Side-chain swaps in a nanobody against a Gallibacterium formyltransferase

A loop methionine, with a glutamate and an aspartate close by in sequence, was the most distinctive residue of the site, a greasy side chain in acidic company. The target was phosphoribosylglycinamide formyltransferase from Gallibacterium, an enzyme of purine synthesis, and the site consisted mostly of loops, with a few helical residues. The binder was a nanobody of 121 residues. Every structure and outcome here came from a computer model of the interface, and none was confirmed by experiment.

Target sequence: MKKRVAVLISGEGQTLQAIIDACNAGQLNADIVTVISNKASAYGLQRAAKANIPTHVFVRKNFADNQQMDQAIGDLLAEYQVDLIVLAGYMKILTAEFTQRFAGKILNTHPSLLPKYPGLHTYQRALENKDTEHGFSVHFVNEEMDGGQLVFQFKLPILPEDTEESLSTRVKHYEQYYYPQIINWFVEQRLVFRDQAYFDNQPLTTPIIKTLADAE

Starting nanobody: EVQLVESGGGLVQAGGFLRLSCELRGSTSNLRGMAWFRQAPGKEREFVAGMSGNTVYAEFVKGRFTISRDNAKSTVYLQMSSLKPEDTAIYFCARLDTRDVEDPDEDDVYWGRGTQVTVSS

Computed backbone of the complex, before any changes:
Amino acid sequence: MKKRVAVLISGEGQTLQAIIDACNAGQLNADIVTVISNKASAYGLQRAAKANIPTHVFVRKNFADNQQMDQAIGDLLAEYQVDLIVLAGYMKILTAEFTQRFAGKILNTHPSLLPKYPGLHTYQRALENKDTEHGFSVHFVNEEMDGGQLVFQFKLPILPEDTEESLSTRVKHYEQYYYPQIINWFVEQRLVFRDQAYFDNQPLTTPIIKTLADAE
Amino acid sequence: EVQLVESGGGLVQAGGFLRLSCELRGSTSNLRGMAWFRQAPGKEREFVAGMSGNTVYAEFVKGRFTISRDNAKSTVYLQMSSLKPEDTAIYFCARLDTRDVEDPDEDDVYWGRGTQVTVSS
């Protein structure tokens, strides 16, 4: 029986589209049971609708506080019997209660080589610091922002002529290529979270790392 | 219910410094998604500095302001130095439910009451 996945978005949904495409191509063996947005205007909702995926919108102003909003979202996810929550450009700050409720069941991708550059403007910060490489990290989510256990990193060189735009375009390309594969590791039970992350029954003490040589 | 209690504003001469404080009350969460905005007379409210995994600053502060936090006191600070008359404004602490601290939707923001900063020439 396919694992049941919910995708949480706030915007354009390019990563959501990559996940949908991977499912249609047979590369991600998951049932995307719902897409949830905290913004009614998120274009990703249209992408979900075109794929015949049920959508739900939770607008912050309709709730007394962030915790009540997360409680409602969590209750809906429980109703869908979701096995995995995938964050894909989801900008709402998750409450500690939500991350504890779904401990080991939330994945996120972040556009830096964590622990470097948590937070915003990672491309700009890497360029300003004259770093020679950059990339993205996939991690389980805990109550710390960008601080959960690392699963996967993709590294690529920063080119001398890179701008924030050119670097981000290249990183996002590989993020969209690999994130569905990491999700599929979870769906096929190769990636499992118990007291920590395991990959193929071995403790995942360091992230799995790929580079351009691996992608070619 | 979230409450934001700002303090530390006042009158200061150009070139001087102030430290604004914002205590977060009624929340059990860490100081995640906190920012300072300001509004000068007749102007729109504008972003000054914020925290969302990292610190972010408006360009006009030019390294003169520093945002920091003390989780034990549930307090966020704005250390202001090299103050200019154009920094005169009401400074608002904001609690944000979004990672996009620089340009949040109004629905994602809890505003403090503000504290007046006046920089004399």

Residues are numbered sequentially along each chain, without an antibody numbering scheme. At the start, the binder's CDR1 reached the methionine, target Met145, while CDR2 lay against the target loop from Gly119 to His121. CDR3 paired its backbone with target Met91 and Ile93 and set acidic side chains against target Lys39, Arg60 and Lys61. Each variant was made from the working design, meaning the best nanobody so far, and compared with it.

The first variant had valine in place of Ser52 and isoleucine in place of Val101, and the model estimated that binding was essentially unchanged. In CDR2, the valine kept the serine's contact with target Leu120 and also reached Met145. In CDR3, the isoleucine only grazed target Leu120, as its predecessor had. The extra hydrophobic surface brought no evident benefit, and neither swap was kept.

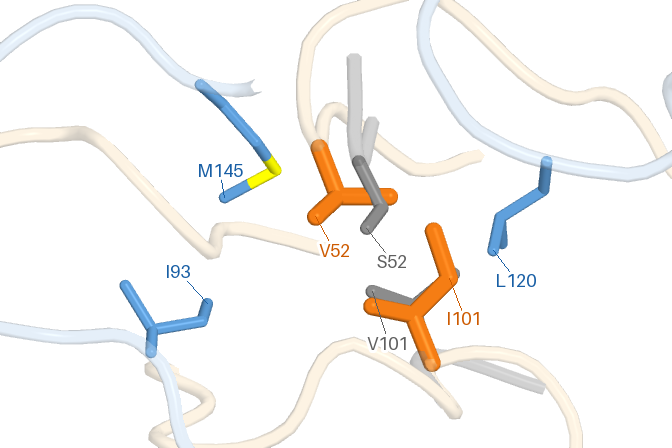
Valine in place of Ser52 and isoleucine in place of Val101, with old side chains gray, new ones orange, and target Ile93, Leu120 and Met145 blue. In every panel, a dashed line is a polar contact in that particular model; only those that persist from model to model count as bonds in the text.

Leucine in place of Asn54, together with isoleucine in place of Arg99, was a large step backward in predicted binding. Asn54 in CDR2 had hydrogen-bonded to the backbone of target Leu120, and Arg99 in CDR3 had formed a salt bridge with target Asp146. Hydrocarbon side chains can do neither. The model could not place this variant reliably, however, and the blame could not be divided between the swaps.

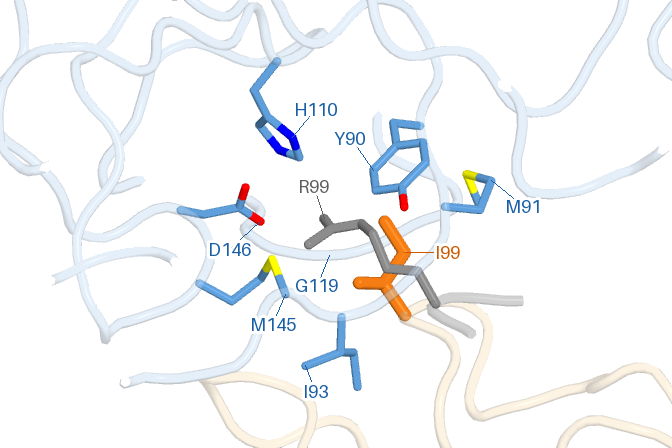
Isoleucine in place of Arg99, with target Met91, Ile93, Met145 and Asp146.

With serine in place of Asn54, modelled binding was weaker than for the working design. The asparagine had rested against target Gly119 and Arg125 while bonding to the Leu120 backbone. Serine bonded to the backbone of target Pro118 instead, and binder Ser52 came away from Leu120. Being polar was apparently insufficient, and the reach of the amide probably mattered.

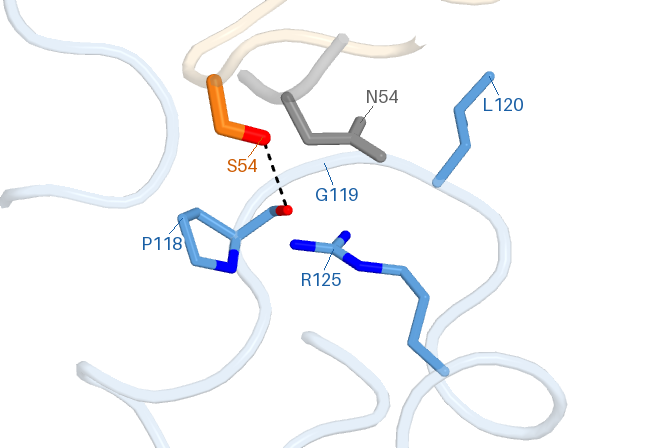
Serine in place of Asn54, with target Pro118, Gly119, Leu120 and Arg125.

When proline was introduced in place of Arg32, predicted binding declined. This CDR1 arginine had lain along target Met145 and hydrogen-bonded to the backbones of Leu94 and Glu143, whereas proline merely brushed target Ile93. Binder Ser52 also left target Leu120, and binder Arg95 came close to the like-charged target Arg60. Losing the Met145 contact may have been the cost, as may the constraint proline puts on a loop.

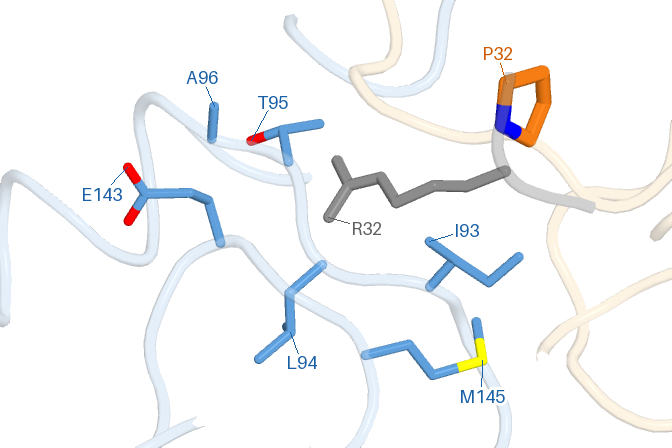
Proline in place of Arg32, with target Ile93, Leu94, Glu143 and Met145.

Carrying proline in place of Arg32 along with tyrosine in place of Arg99, the nanobody was expected to bind more weakly than the working design. The proline again made little contact. Tyrosine preserved the backbone pairing with target Met91 and added contact with Ile93, but gave up the Asp146 salt bridge. New contacts elsewhere, including a hydrogen bond from binder Thr98 to the target Met91 backbone, did not rescue the pair.

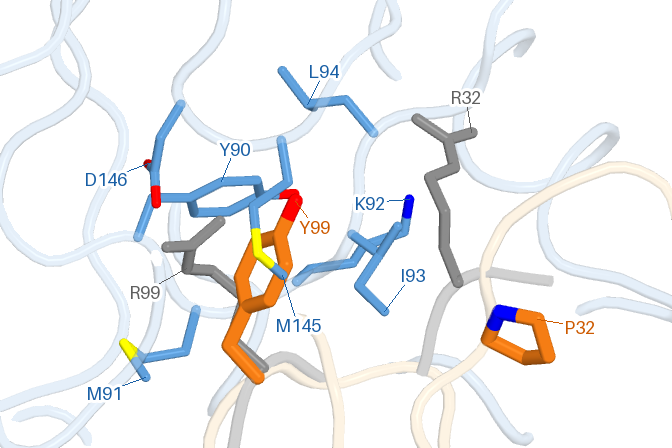
Tyrosine in place of Arg99 and proline in place of Arg32, with target Met91, Ile93, Met145 and Asp146.

The model estimated that asparagine in place of Thr98 left binding about where it was. The CDR3 threonine had only skimmed target Met91 and Ile93. Asparagine settled against Met91, and binder Asp107 picked up a salt bridge with target Lys61. These gains may have been offset by the cost of stripping water from polar groups, and the threonine stayed.

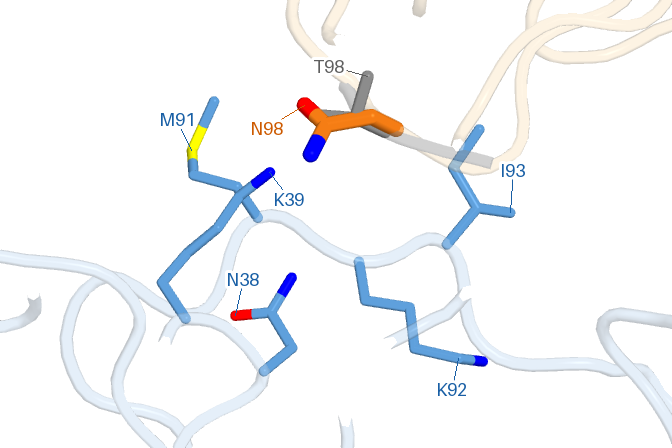
Asparagine in place of Thr98, with target Lys39, Met91 and Ile93.

Arginine in place of Asp107 was a step backward in computed binding. The arginine still lay against target Lys61 and also reached Val59, but its CDR3 neighbour Asp105 lost a salt bridge with target Lys39. A positive charge facing this basic part of the target probably cost more than the added contact returned.

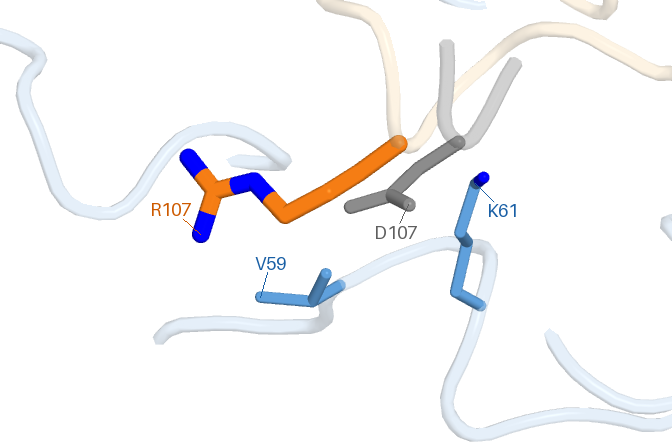
Arginine in place of Asp107, with target Val59 and Lys61.

With lysine in place of Arg32 and isoleucine in place of Val56, predicted binding was stronger than for the working design. Lysine kept the contact with target Met145 and the bond to the Glu143 backbone, and it traded the Leu94 bond for contact with Ile93. In CDR2, isoleucine covered target Leu120 and His121 as valine had, with a little more hydrocarbon, while binder Ser52 eased off Leu120. Either conservative swap could have refined the fit, but neither was tested alone. Both went into the working design.

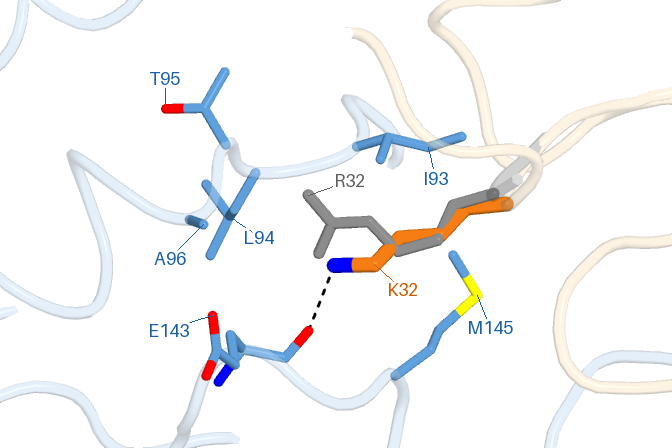
Lysine in place of Arg32, with target Ile93, Leu94, Glu143 and Met145.

When arginine was put in place of Ser52 in this new working design, modelled binding fell sharply. The serine had sat just within reach of target Gly119, Leu120 and Met145, and the variant gave no trustworthy arrangement to inspect. Since valine had been tolerated here, a long, charged side chain was plausibly more than the space could take.

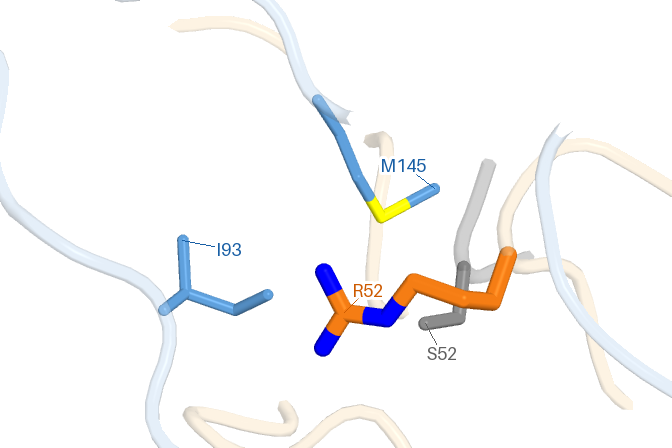
Arginine in place of Ser52, with target Ile93 and Met145.

Carrying arginine in place of Leu96 and threonine in place of Arg99, the nanobody was predicted to be a far weaker binder. In CDR3, Leu96 had made only glancing contact with target Ile93, while Arg99 had lain against target Met91 and Met145 and paired with Asp146. The new complex was too uncertain to read. Losing that salt bridge, bringing a charge near a hydrophobic residue, or both could have been responsible.

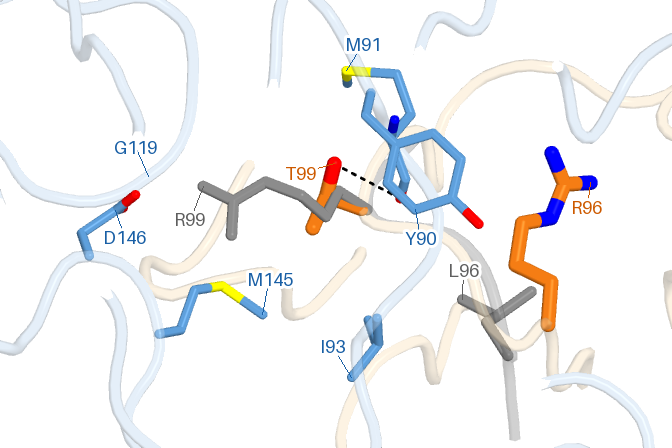
Threonine in place of Arg99 and arginine in place of Leu96, with target Met91, Ile93, Met145 and Asp146.

By the model's estimate, arginine in place of Ile56 greatly diminished binding. The arginine stayed against target His121 but lost Leu120, which both valine and isoleucine had touched. That suggested a need for a compact hydrophobic side chain here, able to cover the target's leucine without bringing a charge along.

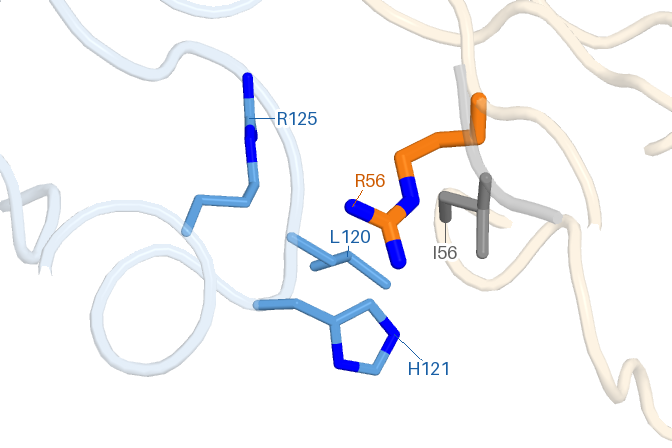
Arginine in place of Ile56, with target Leu120, His121 and Arg125.

Tyrosine in place of Arg99, this time alone, was a setback for predicted binding. The backbone bond to target Met91 survived, the ring lay against Met91, Lys92, Ile93 and Met145, and binder Thr98 gained a bond to the Met91 backbone. What disappeared was the salt bridge to target Asp146. The likely reading was that this charge pair was worth more than the broader packing.

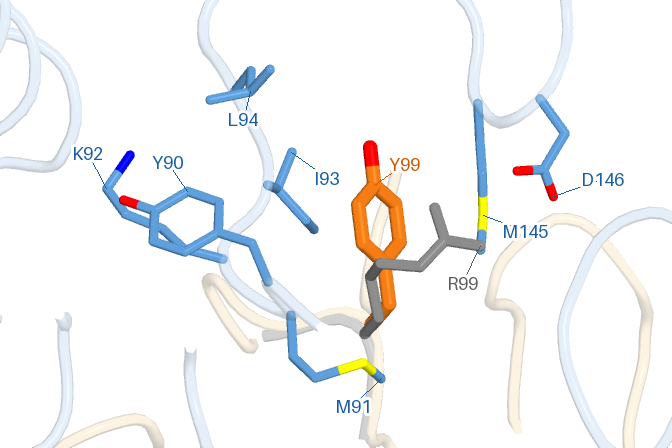
Tyrosine in place of Arg99, with target Met91, Lys92, Ile93, Met145 and Asp146.

With threonine in place of Glu102 and glutamine in place of Asp108, computed binding was much weaker than for the working design. Glu102 had hydrogen-bonded to target His121, and the shorter threonine found no lasting partner. Asp108 had formed a salt bridge with target Lys39, whereas the neutral glutamine leaned on Arg60. CDR3 thus lost acidic anchors in different places at once, and their shares of the damage could not be separated.

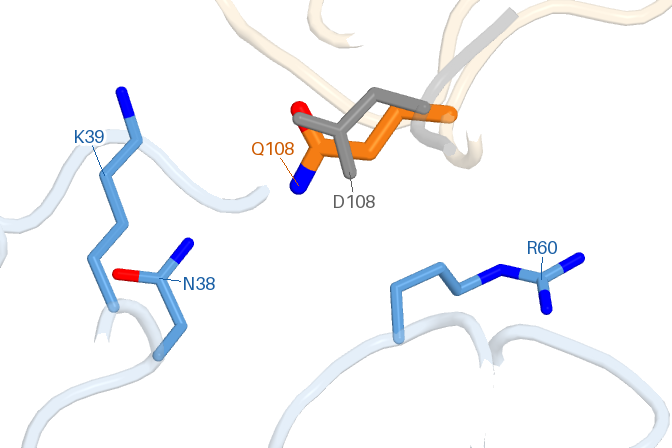
Glutamine in place of Asp108, with target Asn38, Lys39 and Arg60.

When arginine was introduced in place of Asn54, predicted binding dropped steeply. The model found no dependable way to seat the nanobody, so the new contacts were unknown. The asparagine had fitted against target Gly119, the Leu120 backbone and Arg125, where a much longer side chain would probably be crowded and a positive one repelled.

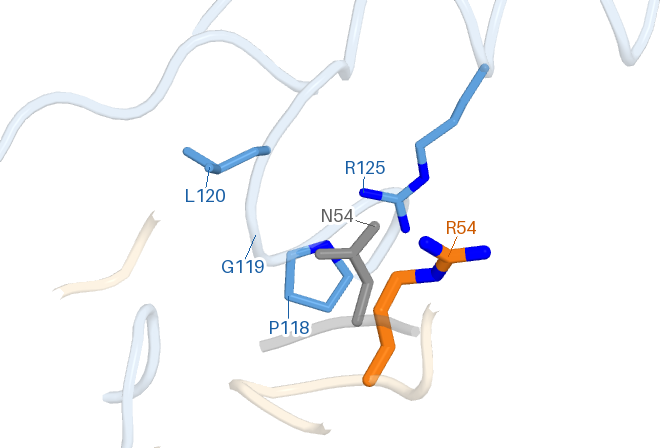
Arginine in place of Asn54, with target Pro118, Gly119, Leu120 and Arg125.

Carrying serine in place of Asp97, the nanobody was expected to bind more strongly than the working design. This CDR3 position kept its backbone pairing with target Ile93. It gave up a salt bridge with target Arg60 and contact with Asn66, and the serine simply rested against Arg60. The contacts alone did not explain the gain, although a partly buried carboxylate can cost more in lost hydration than its salt bridge repays. Ser97 joined Lys32 and Ile56 in the working design.

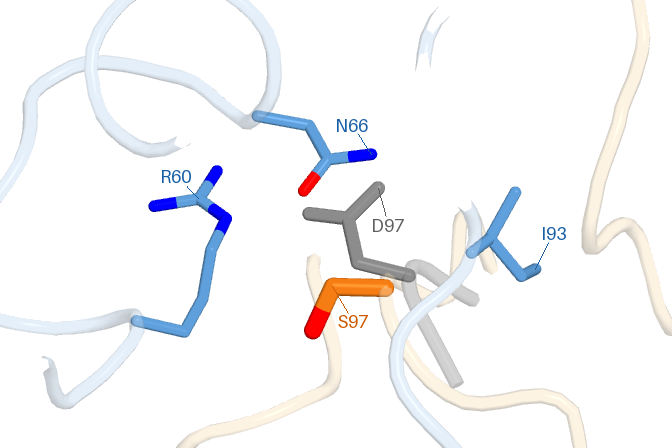
Serine in place of Asp97, with target Arg60, Asn66 and Ile93.

The model estimated that asparagine in place of Lys32 made no real difference to binding. Asparagine still touched target Met145 but lost the lysine's contact with Ile93 and its bonds to the Leu94 and Glu143 backbones, both present in this working design. Those bonds therefore looked dispensable. Arginine, lysine and asparagine all shared the Met145 contact, which proline had lacked. The lysine was retained.

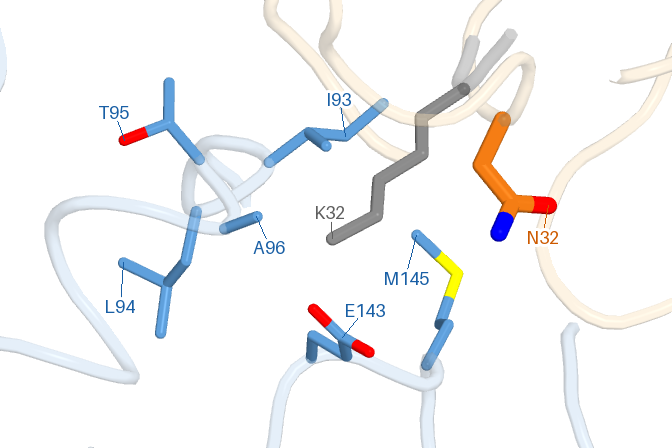
Asparagine in place of Lys32, with target Ile93, Leu94, Glu143 and Met145.

Leucine in place of Gly53 was a step backward in modelled binding. The CDR2 glycine had scarcely met the target, while leucine pressed against target Pro118, Met145 and Asp146, and binder Asp107 gained contact with target Val59. Added contact did not account for a loss. Perhaps the loop needed glycine's backbone freedom, or the hydrocarbon sat poorly beside the charge of Asp146.

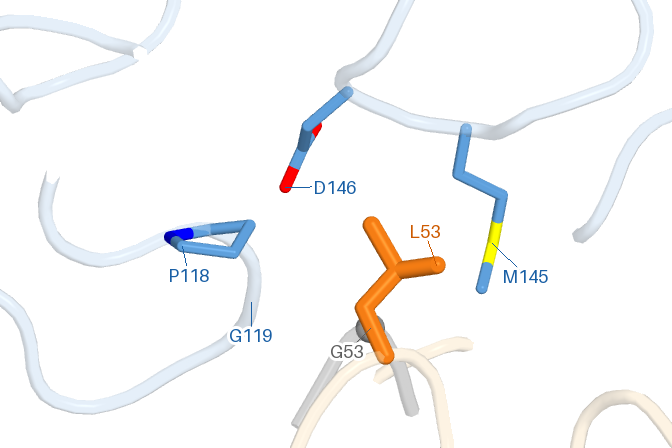
Leucine in place of Gly53, with target Pro118, Gly119, Met145 and Asp146.

With glutamine in place of Thr28 and isoleucine in place of Asn54, predicted binding was far weaker than for the working design. Position 28 in CDR1 had no consistent contact with the target before or after. Isoleucine touched target Pro118, abandoning Gly119, Arg125 and the bond to the Leu120 backbone, and binder Lys32 came off target Met145. The swap at 54 was the likelier culprit given the other variants there, though this pair did not isolate it.

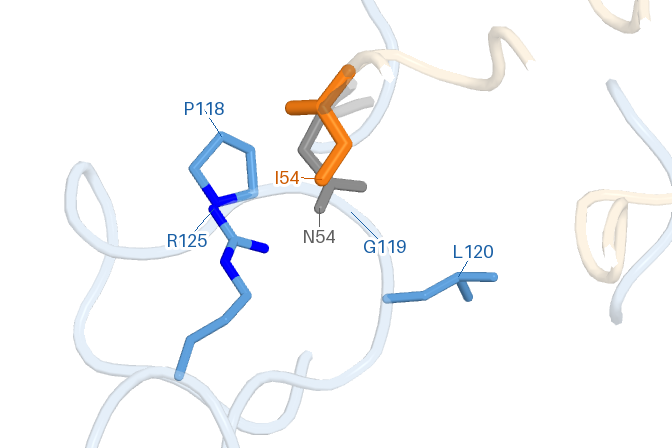
Isoleucine in place of Asn54, with target Pro118, Gly119, Leu120 and Arg125.

The best design overall carried lysine in place of Arg32, isoleucine in place of Val56 and serine in place of Asp97. It was predicted to bind far better than the starting nanobody, and its interface was modelled with confidence.

Final nanobody: EVQLVESGGGLVQAGGFLRLSCELRGSTSNLKGMAWFRQAPGKEREFVAGMSGNTIYAEFVKGRFTISRDNAKSTVYLQMSSLKPEDTAIYFCARLSTRDVEDPDEDDVYWGRGTQVTVSS

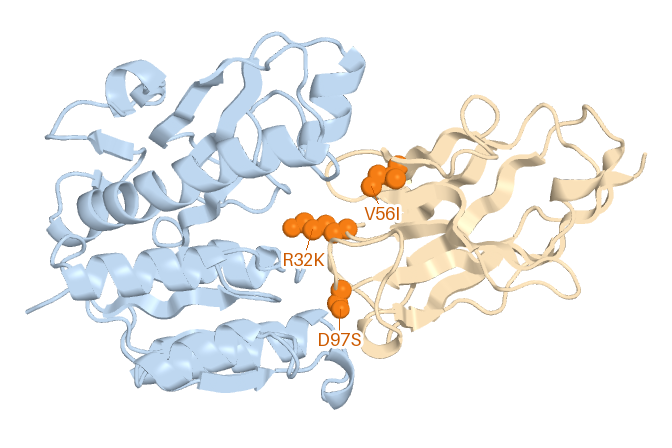
The whole final complex, with the target pale blue, the binder pale orange and the side chains that differ from the start as orange spheres.

Taken together, the predictions favored a binder whose CDR3 paired its backbone with target Met91 and Ile93, through positions 99 and 97. At 97, a small neutral serine did better than aspartate. At 99, arginine reaching target Asp146 did better than an aromatic ring with wider contacts. The rest of that loop was best left acidic, with Glu102 at target His121, Asp105 and Asp108 at target Lys39, and Asp107 at target Lys61, although only Asp107 was tested alone.

In CDR2, the predictions favored asparagine at 54, bonded to the target Leu120 backbone, and a branched hydrophobic residue at 56 against that same leucine, with glycine at 53 and something small at 52. Position 32 in CDR1 was more forgiving, accepting different polar side chains that reached target Met145. The things to avoid were proline at 32, arginine at 52, 54, 56 or 107, bulk at 53, and giving up the polar interactions of binder Asn54 or Arg99 for more hydrophobic surface.